Reading antibody mutations against a bacterial cupin protein

The target is a bacterial Cupin type-2 domain-containing protein.

Target sequence: MLWRRAGHSDDHRPRGRVKTFEAFRNLRPILLAEGLTARAVNGERITMALVDLEPHSKSPDHHHENEQLGFVVNGSIEFRVGTDTRVLHAGDSYVIPSHVPHQATAGAEGATVVDIFAPVRADWEKLERSDPAPGRWP

Starting antibody Fv, numbered sequentially along each chain: VH: EVQLVESGGGLVQPGGSLKLSCAASGFTSSDYDMNWVRQAPGKGLEWVARIRNKSYGSDTYYADSVKDRFTISRDDSKNTAYLQMNNLKTEDTAVYYCARLDVGRGFSFDYWGQGTLVTVSS VL: QTVVTQEPSLTVSPGGTVTLTCGSSTGSITDLGQVNWVQQKPGQAPRGLIGSISTRSSGTPARFSGSLLGGKAALTLSGVQPEDEAEYYCLLWVAKNYVFGGGTKLTVL

Structure prediction before any mutation:
Amino acid sequence: MLWRRAGHSDDHRPRGRVKTFEAFRNLRPILLAEGLTARAVNGERITMALVDLEPHSKSPDHHHENEQLGFVVNGSIEFRVGTDTRVLHAGDSYVIPSHVPHQATAGAEGATVVDIFAPVRADWEKLERSDPAPGRWP
Amino acid sequence: EVQLVESGGGLVQPGGSLKLSCAASGFTSSDYDMNWVRQAPGKGLEWVARIRNKSYGSDTYYADSVKDRFTISRDDSKNTAYLQMNNLKTEDTAVYYCARLDVGRGFSFDYWGQGTLVTVSS
Amino acid sequence: QTVVTQEPSLTVSPGGTVTLTCGSSTGSITDLGQVNWVQQKPGQAPRGLIGSISTRSSGTPARFSGSLLGGKAALTLSGVQPEDEAEYYCLLWVAKNYVFGGGTKLTVL
Repeated sequence: MLWRRAGHSDDHRPRGRVKTFEAFRNLRPILLAEGLTARAVNGERITMALVDLEPHSKSPDHHHENEQLGFVVNGSIEFRVGTDTRVLHAGDSYVIPSHVPHQATAGAEGATVVDIFAPVRADWEKLERSDPAPGRWP
Repeated sequence: EVQLVESGGGLVQPGGSLKLSCAASGFTSSDYDMNWVRQAPGKGLEWVARIRNKSYGSDTYYADSVKDRFTISRDDSKNTAYLQMNNLKTEDTAVYYCARLDVGRGFSFDYWGQGTLVTVSS
Repeated sequence: QTVVTQEPSLTVSPGGTVTLTCGSSTGSITDLGQVNWVQQKPGQAPRGLIGSISTRSSGTPARFSGSLLGGKAALTLSGVQPEDEAEYYCLLWVAKNYVFGGGTKLTVL
């Protein structure tokens, strides 16, 4: 349910919110960490993001309140979730429960994943963004 | 055992040059990023420069205070990182440490050398 | 341009618990922050303690833990020992620079 608006200008619209339909290529990439960028779409309760990982890039080992589901679209990732480690390829999925530490390392060709978070990643609203640019996928 | 040993410090006049070396042992330096960090007498730590390993393109990064005067480099066949310091200023006087950055284990500055003193004075 | 802020000094009794904080002028530190904690004892070279907010470096005692606390990085020492008296620096990777905080001088009394 969208909240009723007070009739204000577009300057007050939430950051990261997109129209009902949007192409990821039009979104400004968020710099998440070295070698990791995300183009994110926020619903009311869920964030869906395309995350590009440069070849050999490593995420910091981290955790967050959000439950995270995802799958690999392109390339490969060595993914540690808690104490479990697997190498994932296109079509492989993962579930990261709330507060579980995890870390990803992209393979030699890099990777693209779709990540889905609940609740929304409100902390991403203030991060630096670059101009739209081609991602690794599509 | 991992060790980092800095050398090349000394007394130099303003406008002069020095080249520091960081000799690594106990690990394959090409797998790690290397950093220079300095500490002026009685002051806190200040980051100077970073060089990425080959997997990240060996990119270099510099603090604004040293950009265009200092050049970080590496020779992985010798397990050694370098800091070329040109046009030295009195405010560059410090103990210079090299530090290993382990991107694969939390981006941690896990090992440090004992430092080499650079004094820039007339 | 980025300023990293730490408490200038803190005091703790042996066996006590203390939390040091590290804030950035550019905004809240996220869970993906590249944050380090470094210990330096008087007259010694620095020693790495924590990377990526919470990952202990090799040889870091278990009494040291890193976390996020209200948009700041935090270093908590539980069961503080006399040898923990030192200066503690945090540093952040931001805008293609590592930026050190001013350091926290921890006194164990």

Every structure and outcome here comes from computation, with nothing measured at the bench.

Problem: The starting design is the first parent. Its heavy-chain S55, in CDR-H2, rests against target H56, while heavy-chain F107, in CDR-H3, lies against target K58 and P60. How does S55N+F107N compare?

Solution: The calculation disfavors this mutant, and the parent stays. No reliable pose emerges, so the new contacts are unknown. A small polar amide may be a poor substitute for a ring lying against proline and the carbon chain of lysine, but the effects of the two mutations cannot be separated.

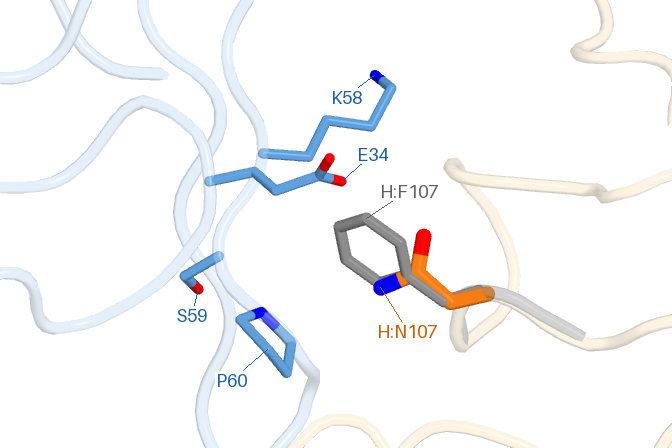
Heavy-chain F107N is overlaid on the parent's pose, with the old side chain in gray, the new one in orange, and target E34, K58, S59 and P60 in blue. The close-ups each come from a single predicted structure, whose polar contacts are dashed; the text counts only contacts that most of the models share.

Problem: Heavy-chain R52, in CDR-H2, forms a salt bridge with target E34. What happens with R52Q?

Solution: R52Q is disfavored and set aside. The model cannot place it with confidence. Glutamine can donate hydrogen bonds but has no charge, so the likely cost is the salt bridge.

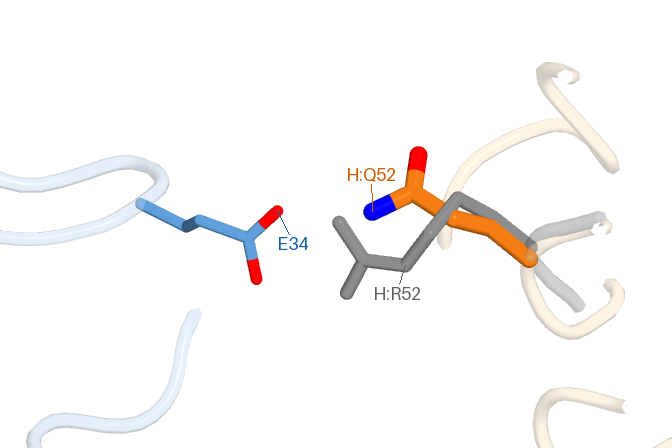
Heavy-chain R52Q is overlaid on the parent's pose beside target E34.

Problem: Heavy-chain Y56, also in CDR-H2, touches target H56 and S57 and hydrogen-bonds to the backbone of target H56 and K58. What does Y56F do?

Solution: The calculation favors the parent, and the mutant's pose is uncertain. Phenylalanine keeps the ring and lacks only the hydroxyl, which suggests that hydrogen bonding to this target loop matters.

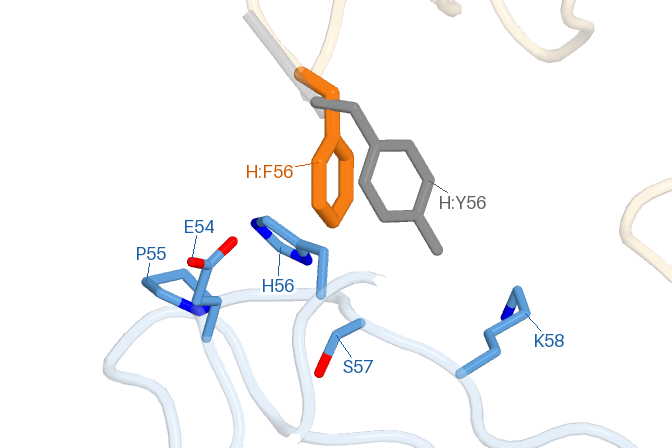
Heavy-chain Y56F is superimposed on the parent's pose along target residues E54 through K58.

Problem: Heavy-chain Y56N+F107D replaces both the tyrosine that bonds to the target backbone and the phenylalanine that covers target K58 and P60. How does the pair fare?

Solution: It is disfavored, leaving the parent in place, and gives no dependable contacts. Aspartate could in principle pair with target K58, but exchanging two aromatic rings for short polar groups probably sacrifices packing. The share due to F107D is unknown.

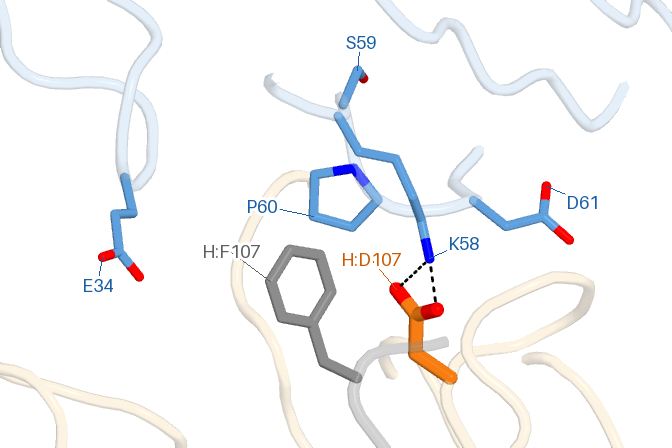
Heavy-chain F107D is shown with target E34, K58, S59, P60 and D61.

Problem: Heavy-chain G104, in CDR-H3, only grazes target K58. What follows from G104N?

Solution: The calculation favors G104N, which becomes the parent. The asparagine lies against target K58 and hydrogen-bonds to it. Glycine has no side chain to offer, so the gain plausibly comes from giving the lysine a polar partner.

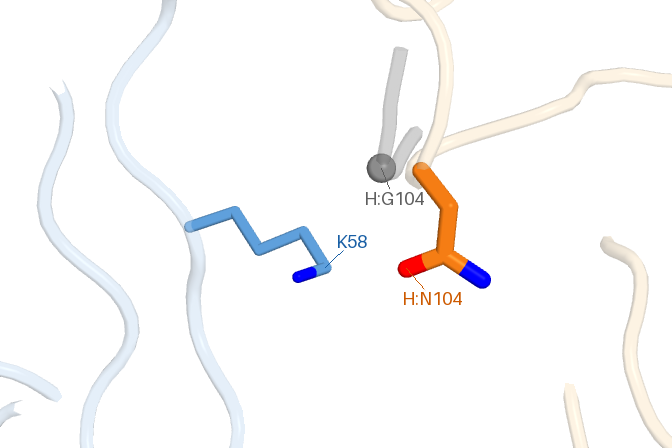
Heavy-chain G104N is shown beside target K58.

Problem: In this parent, heavy-chain V103 in CDR-H3 has only slight contact with target K58, as does light-chain G33 in CDR-L1 with target P60. What is the effect of heavy-chain V103I + light-chain G33S?

Solution: This mutant is strongly disfavored and is dropped. It has no trustworthy pose to explain why. Both mutations add bulk, and losing glycine restricts the backbone, so crowding or a changed loop shape is possible, but neither mutation can be singled out.

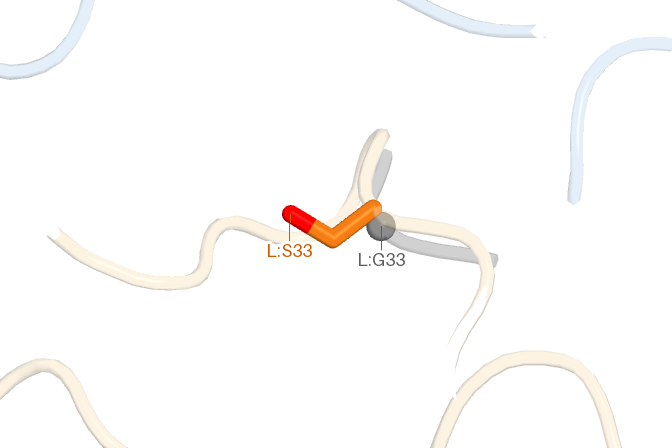
Light-chain G33S is overlaid on the parent's pose, with no target residue near enough to draw.

Problem: Heavy-chain S55 touches target H56, and light-chain W93, in CDR-L3, leans on target E34. Where does heavy-chain S55I + light-chain W93P stand?

Solution: The pair is favored, and both mutations join G104N in the parent. Heavy-chain I55 still meets target H56, while light-chain P93 makes no consistent target contact. Nearby, light-chain K96 gains contact with target E34 and a salt bridge to target E54. Light-chain Q34 now touches target A33 but loses a hydrogen bond to target E34, and heavy-chain Y56 stops packing against target S57. Isoleucine may cover the histidine better, and proline may reshape CDR-L3 to bring its lysine into play, though the credit belongs to the pair.

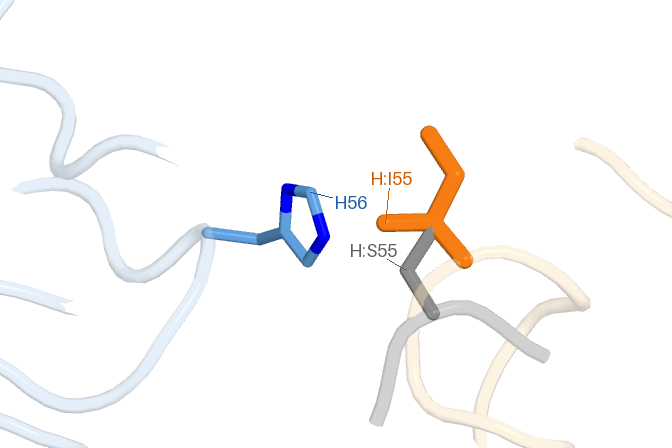
Heavy-chain S55I is shown next to target H56.

Problem: Light-chain Q34, in CDR-L1, now touches target A33, E34 and P60 and hydrogen-bonds to the backbone of target E34. How does Q34L compare?

Solution: The calculation strongly disfavors it, so the parent is kept. Leucine reaches only target P60. Light-chain L32 gains contact with that proline too, but heavy-chain N104 loses its packing against target K58, and light-chain K96 its packing against target E34. A bulky nonpolar group may fit poorly here and unsettle its neighbors.

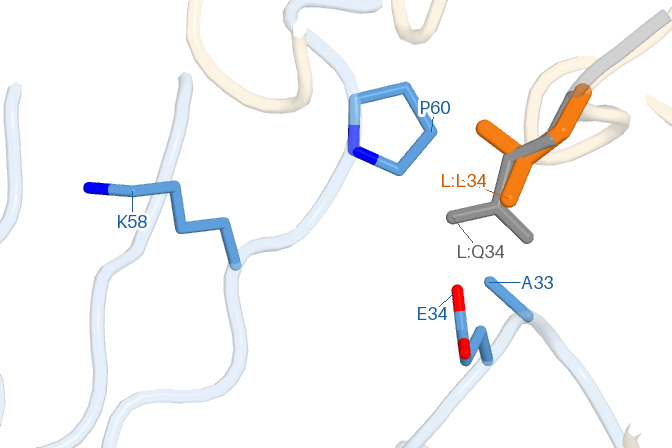
Light-chain Q34L is shown among target A33, E34, K58 and P60.

Problem: The same light-chain glutamine, with its backbone hydrogen bond and its contacts at target A33, E34 and P60, is next replaced by threonine. How does Q34T compare?

Solution: Q34T is favored and carried forward. Threonine also touches only target P60, so loss of the glutamine's contacts cannot by itself explain the leucine result. This time the neighboring contacts survive, and heavy-chain F107 gains one with target S59. A smaller, polar side chain may let the surrounding loops settle more closely.

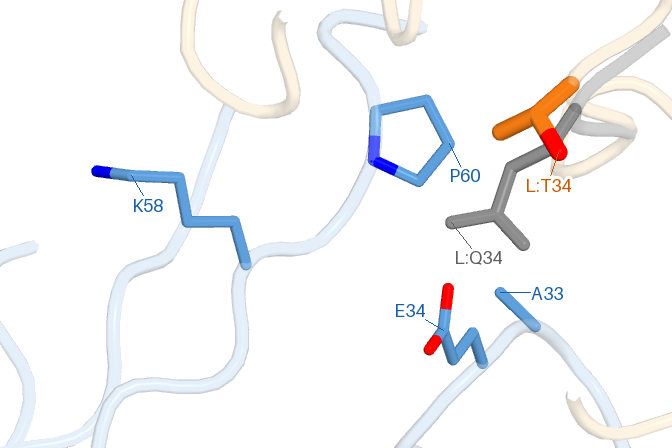
Light-chain Q34T is shown among target A33, E34, K58 and P60.

Problem: Light-chain S28, in CDR-L1, just brushes target K126 and L127. What does S28V bring?

Solution: The calculation favors the valine mutant, making it the parent. Light-chain V28 sits against target D123 and K126, both in a helix. Charged residues still have nonpolar carbons in their side chains, and valine probably covers these better than serine does.

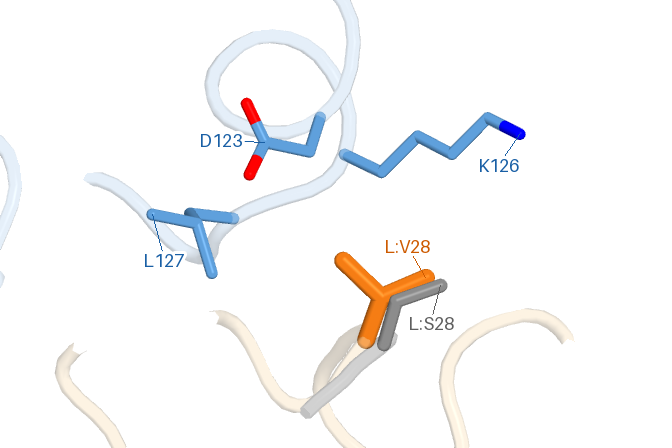
Light-chain S28V is shown with target D123, K126 and L127.

Problem: Heavy-chain R52 still makes its salt bridge with target E34 in this parent. What happens with R52H?

Solution: R52H is disfavored by a wide margin and is not kept. Its placement on the target is unresolved. Histidine is shorter than arginine and mostly uncharged at neutral pH, so it probably cannot sustain the ion pair.

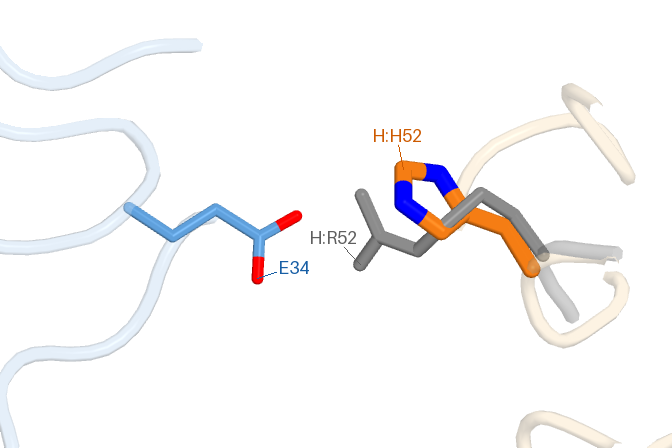
Heavy-chain R52H is superimposed on the parent's pose near target E34.

Problem: Heavy-chain R52Y puts a larger ring, bearing a hydroxyl, in place of the arginine paired with target E34. How does it fare?

Solution: It too is strongly disfavored, with no reliable pose, and arginine stays. Glutamine, histidine and tyrosine can all form hydrogen bonds, yet each falls behind its parent. The simplest reading is that this position needs a positive charge with long reach.

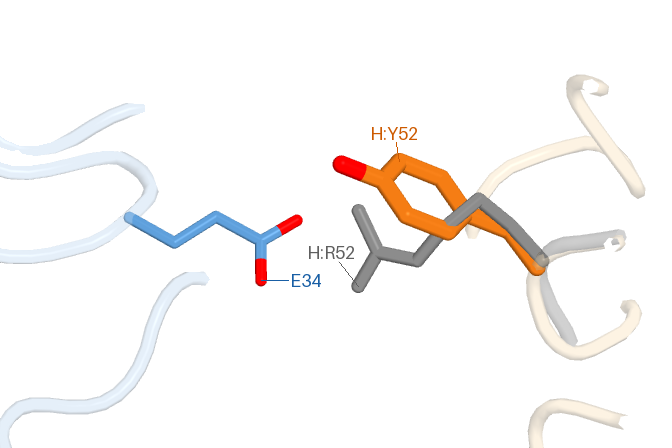
Heavy-chain R52Y is superimposed on the parent's pose near target E34.

Problem: Light-chain Y98, in CDR-L3, makes only glancing contact with target E34. What is the effect of Y98E?

Solution: The calculation heavily favors the parent, and the mutant's contacts cannot be read. So slight an original contact does not explain so large a change. The new carboxylate may repel target E34, or the tyrosine may support the antibody's own loops.

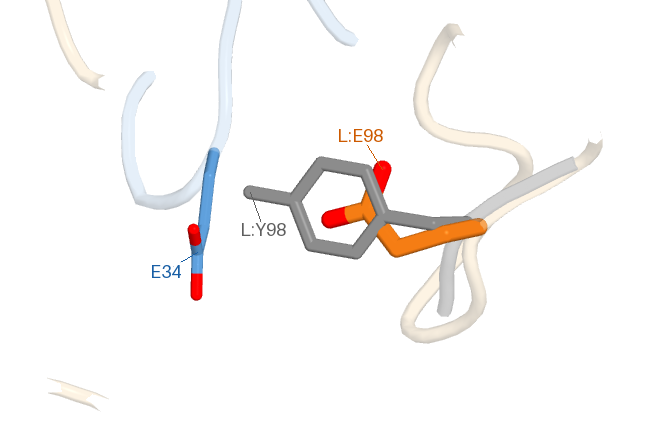
Light-chain Y98E is overlaid on the parent's pose with target E34.

Problem: Light-chain D31, in CDR-L1, rests against target H62 and H64 and forms a salt bridge with target R121, while lying near the like charge of target D123. Which way does D31S go?

Solution: D31S is strongly disfavored, and the parent stands. No clear pose is predicted. Serine would relieve any repulsion from target D123, but the salt bridge and histidine contacts appear to be worth more.

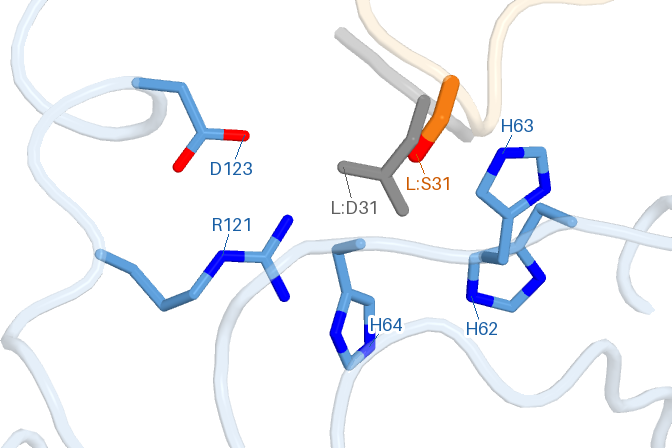
Light-chain D31S is shown with target H62, H63, H64, R121 and D123.

The best design of the series carries heavy-chain S55I+G104N and light-chain S28V+Q34T+W93P. The calculation favors it over the starting design by a large margin and models its interface with confidence.

Its sequence is: VH: EVQLVESGGGLVQPGGSLKLSCAASGFTSSDYDMNWVRQAPGKGLEWVARIRNKIYGSDTYYADSVKDRFTISRDDSKNTAYLQMNNLKTEDTAVYYCARLDVNRGFSFDYWGQGTLVTVSS VL: QTVVTQEPSLTVSPGGTVTLTCGSSTGVITDLGTVNWVQQKPGQAPRGLIGSISTRSSGTPARFSGSLLGGKAALTLSGVQPEDEAEYYCLLPVAKNYVFGGGTKLTVL

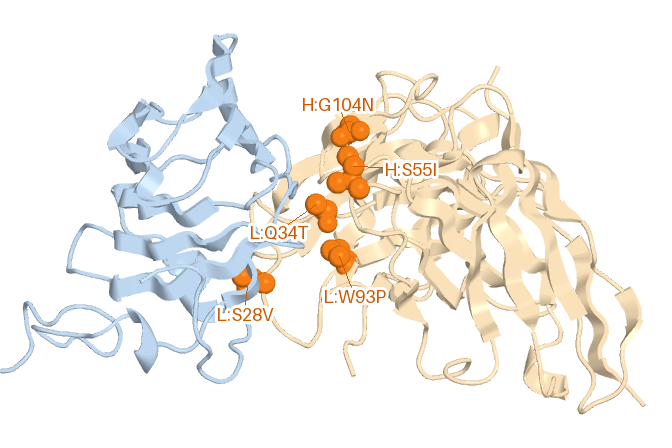
The whole final complex is shown with the target in pale blue, the antibody in pale orange, and the side chains that differ from the start as orange spheres.

Against this target, the predictions favor positive charges around target E34. Heavy-chain R50 and R52 and light-chain K96 all form salt bridges with it, and the lysine also reaches target E54. Target R121 calls for the opposite charge, supplied by light-chain D31 beside target H62 and H64.

Along the target loop from H56 to P60, the predictions favor packing combined with hydrogen bonds. Heavy-chain Y56 bonds to the backbone of target H56 and S57 in the final model, heavy-chain N104 bonds to target K58, and the ring of heavy-chain F107 spans target K58 to P60. Light-chain L32 and the compact light-chain T34 also meet that proline. A small nonpolar side chain at light-chain position 28 suits the target helix at D123 and K126. Heavy-chain I55 and light-chain P93 are supported only as a pair.

The predictions argue against removing the charge at heavy-chain 52 or light-chain 31, dropping the hydroxyl of heavy-chain Y56, and placing leucine at light-chain 34 or glutamate at light-chain 98. With less certainty, because the evidence comes from double mutants, they also discourage short polar residues at heavy-chain 107 and the combination of added bulk at heavy-chain 103 and light-chain 33.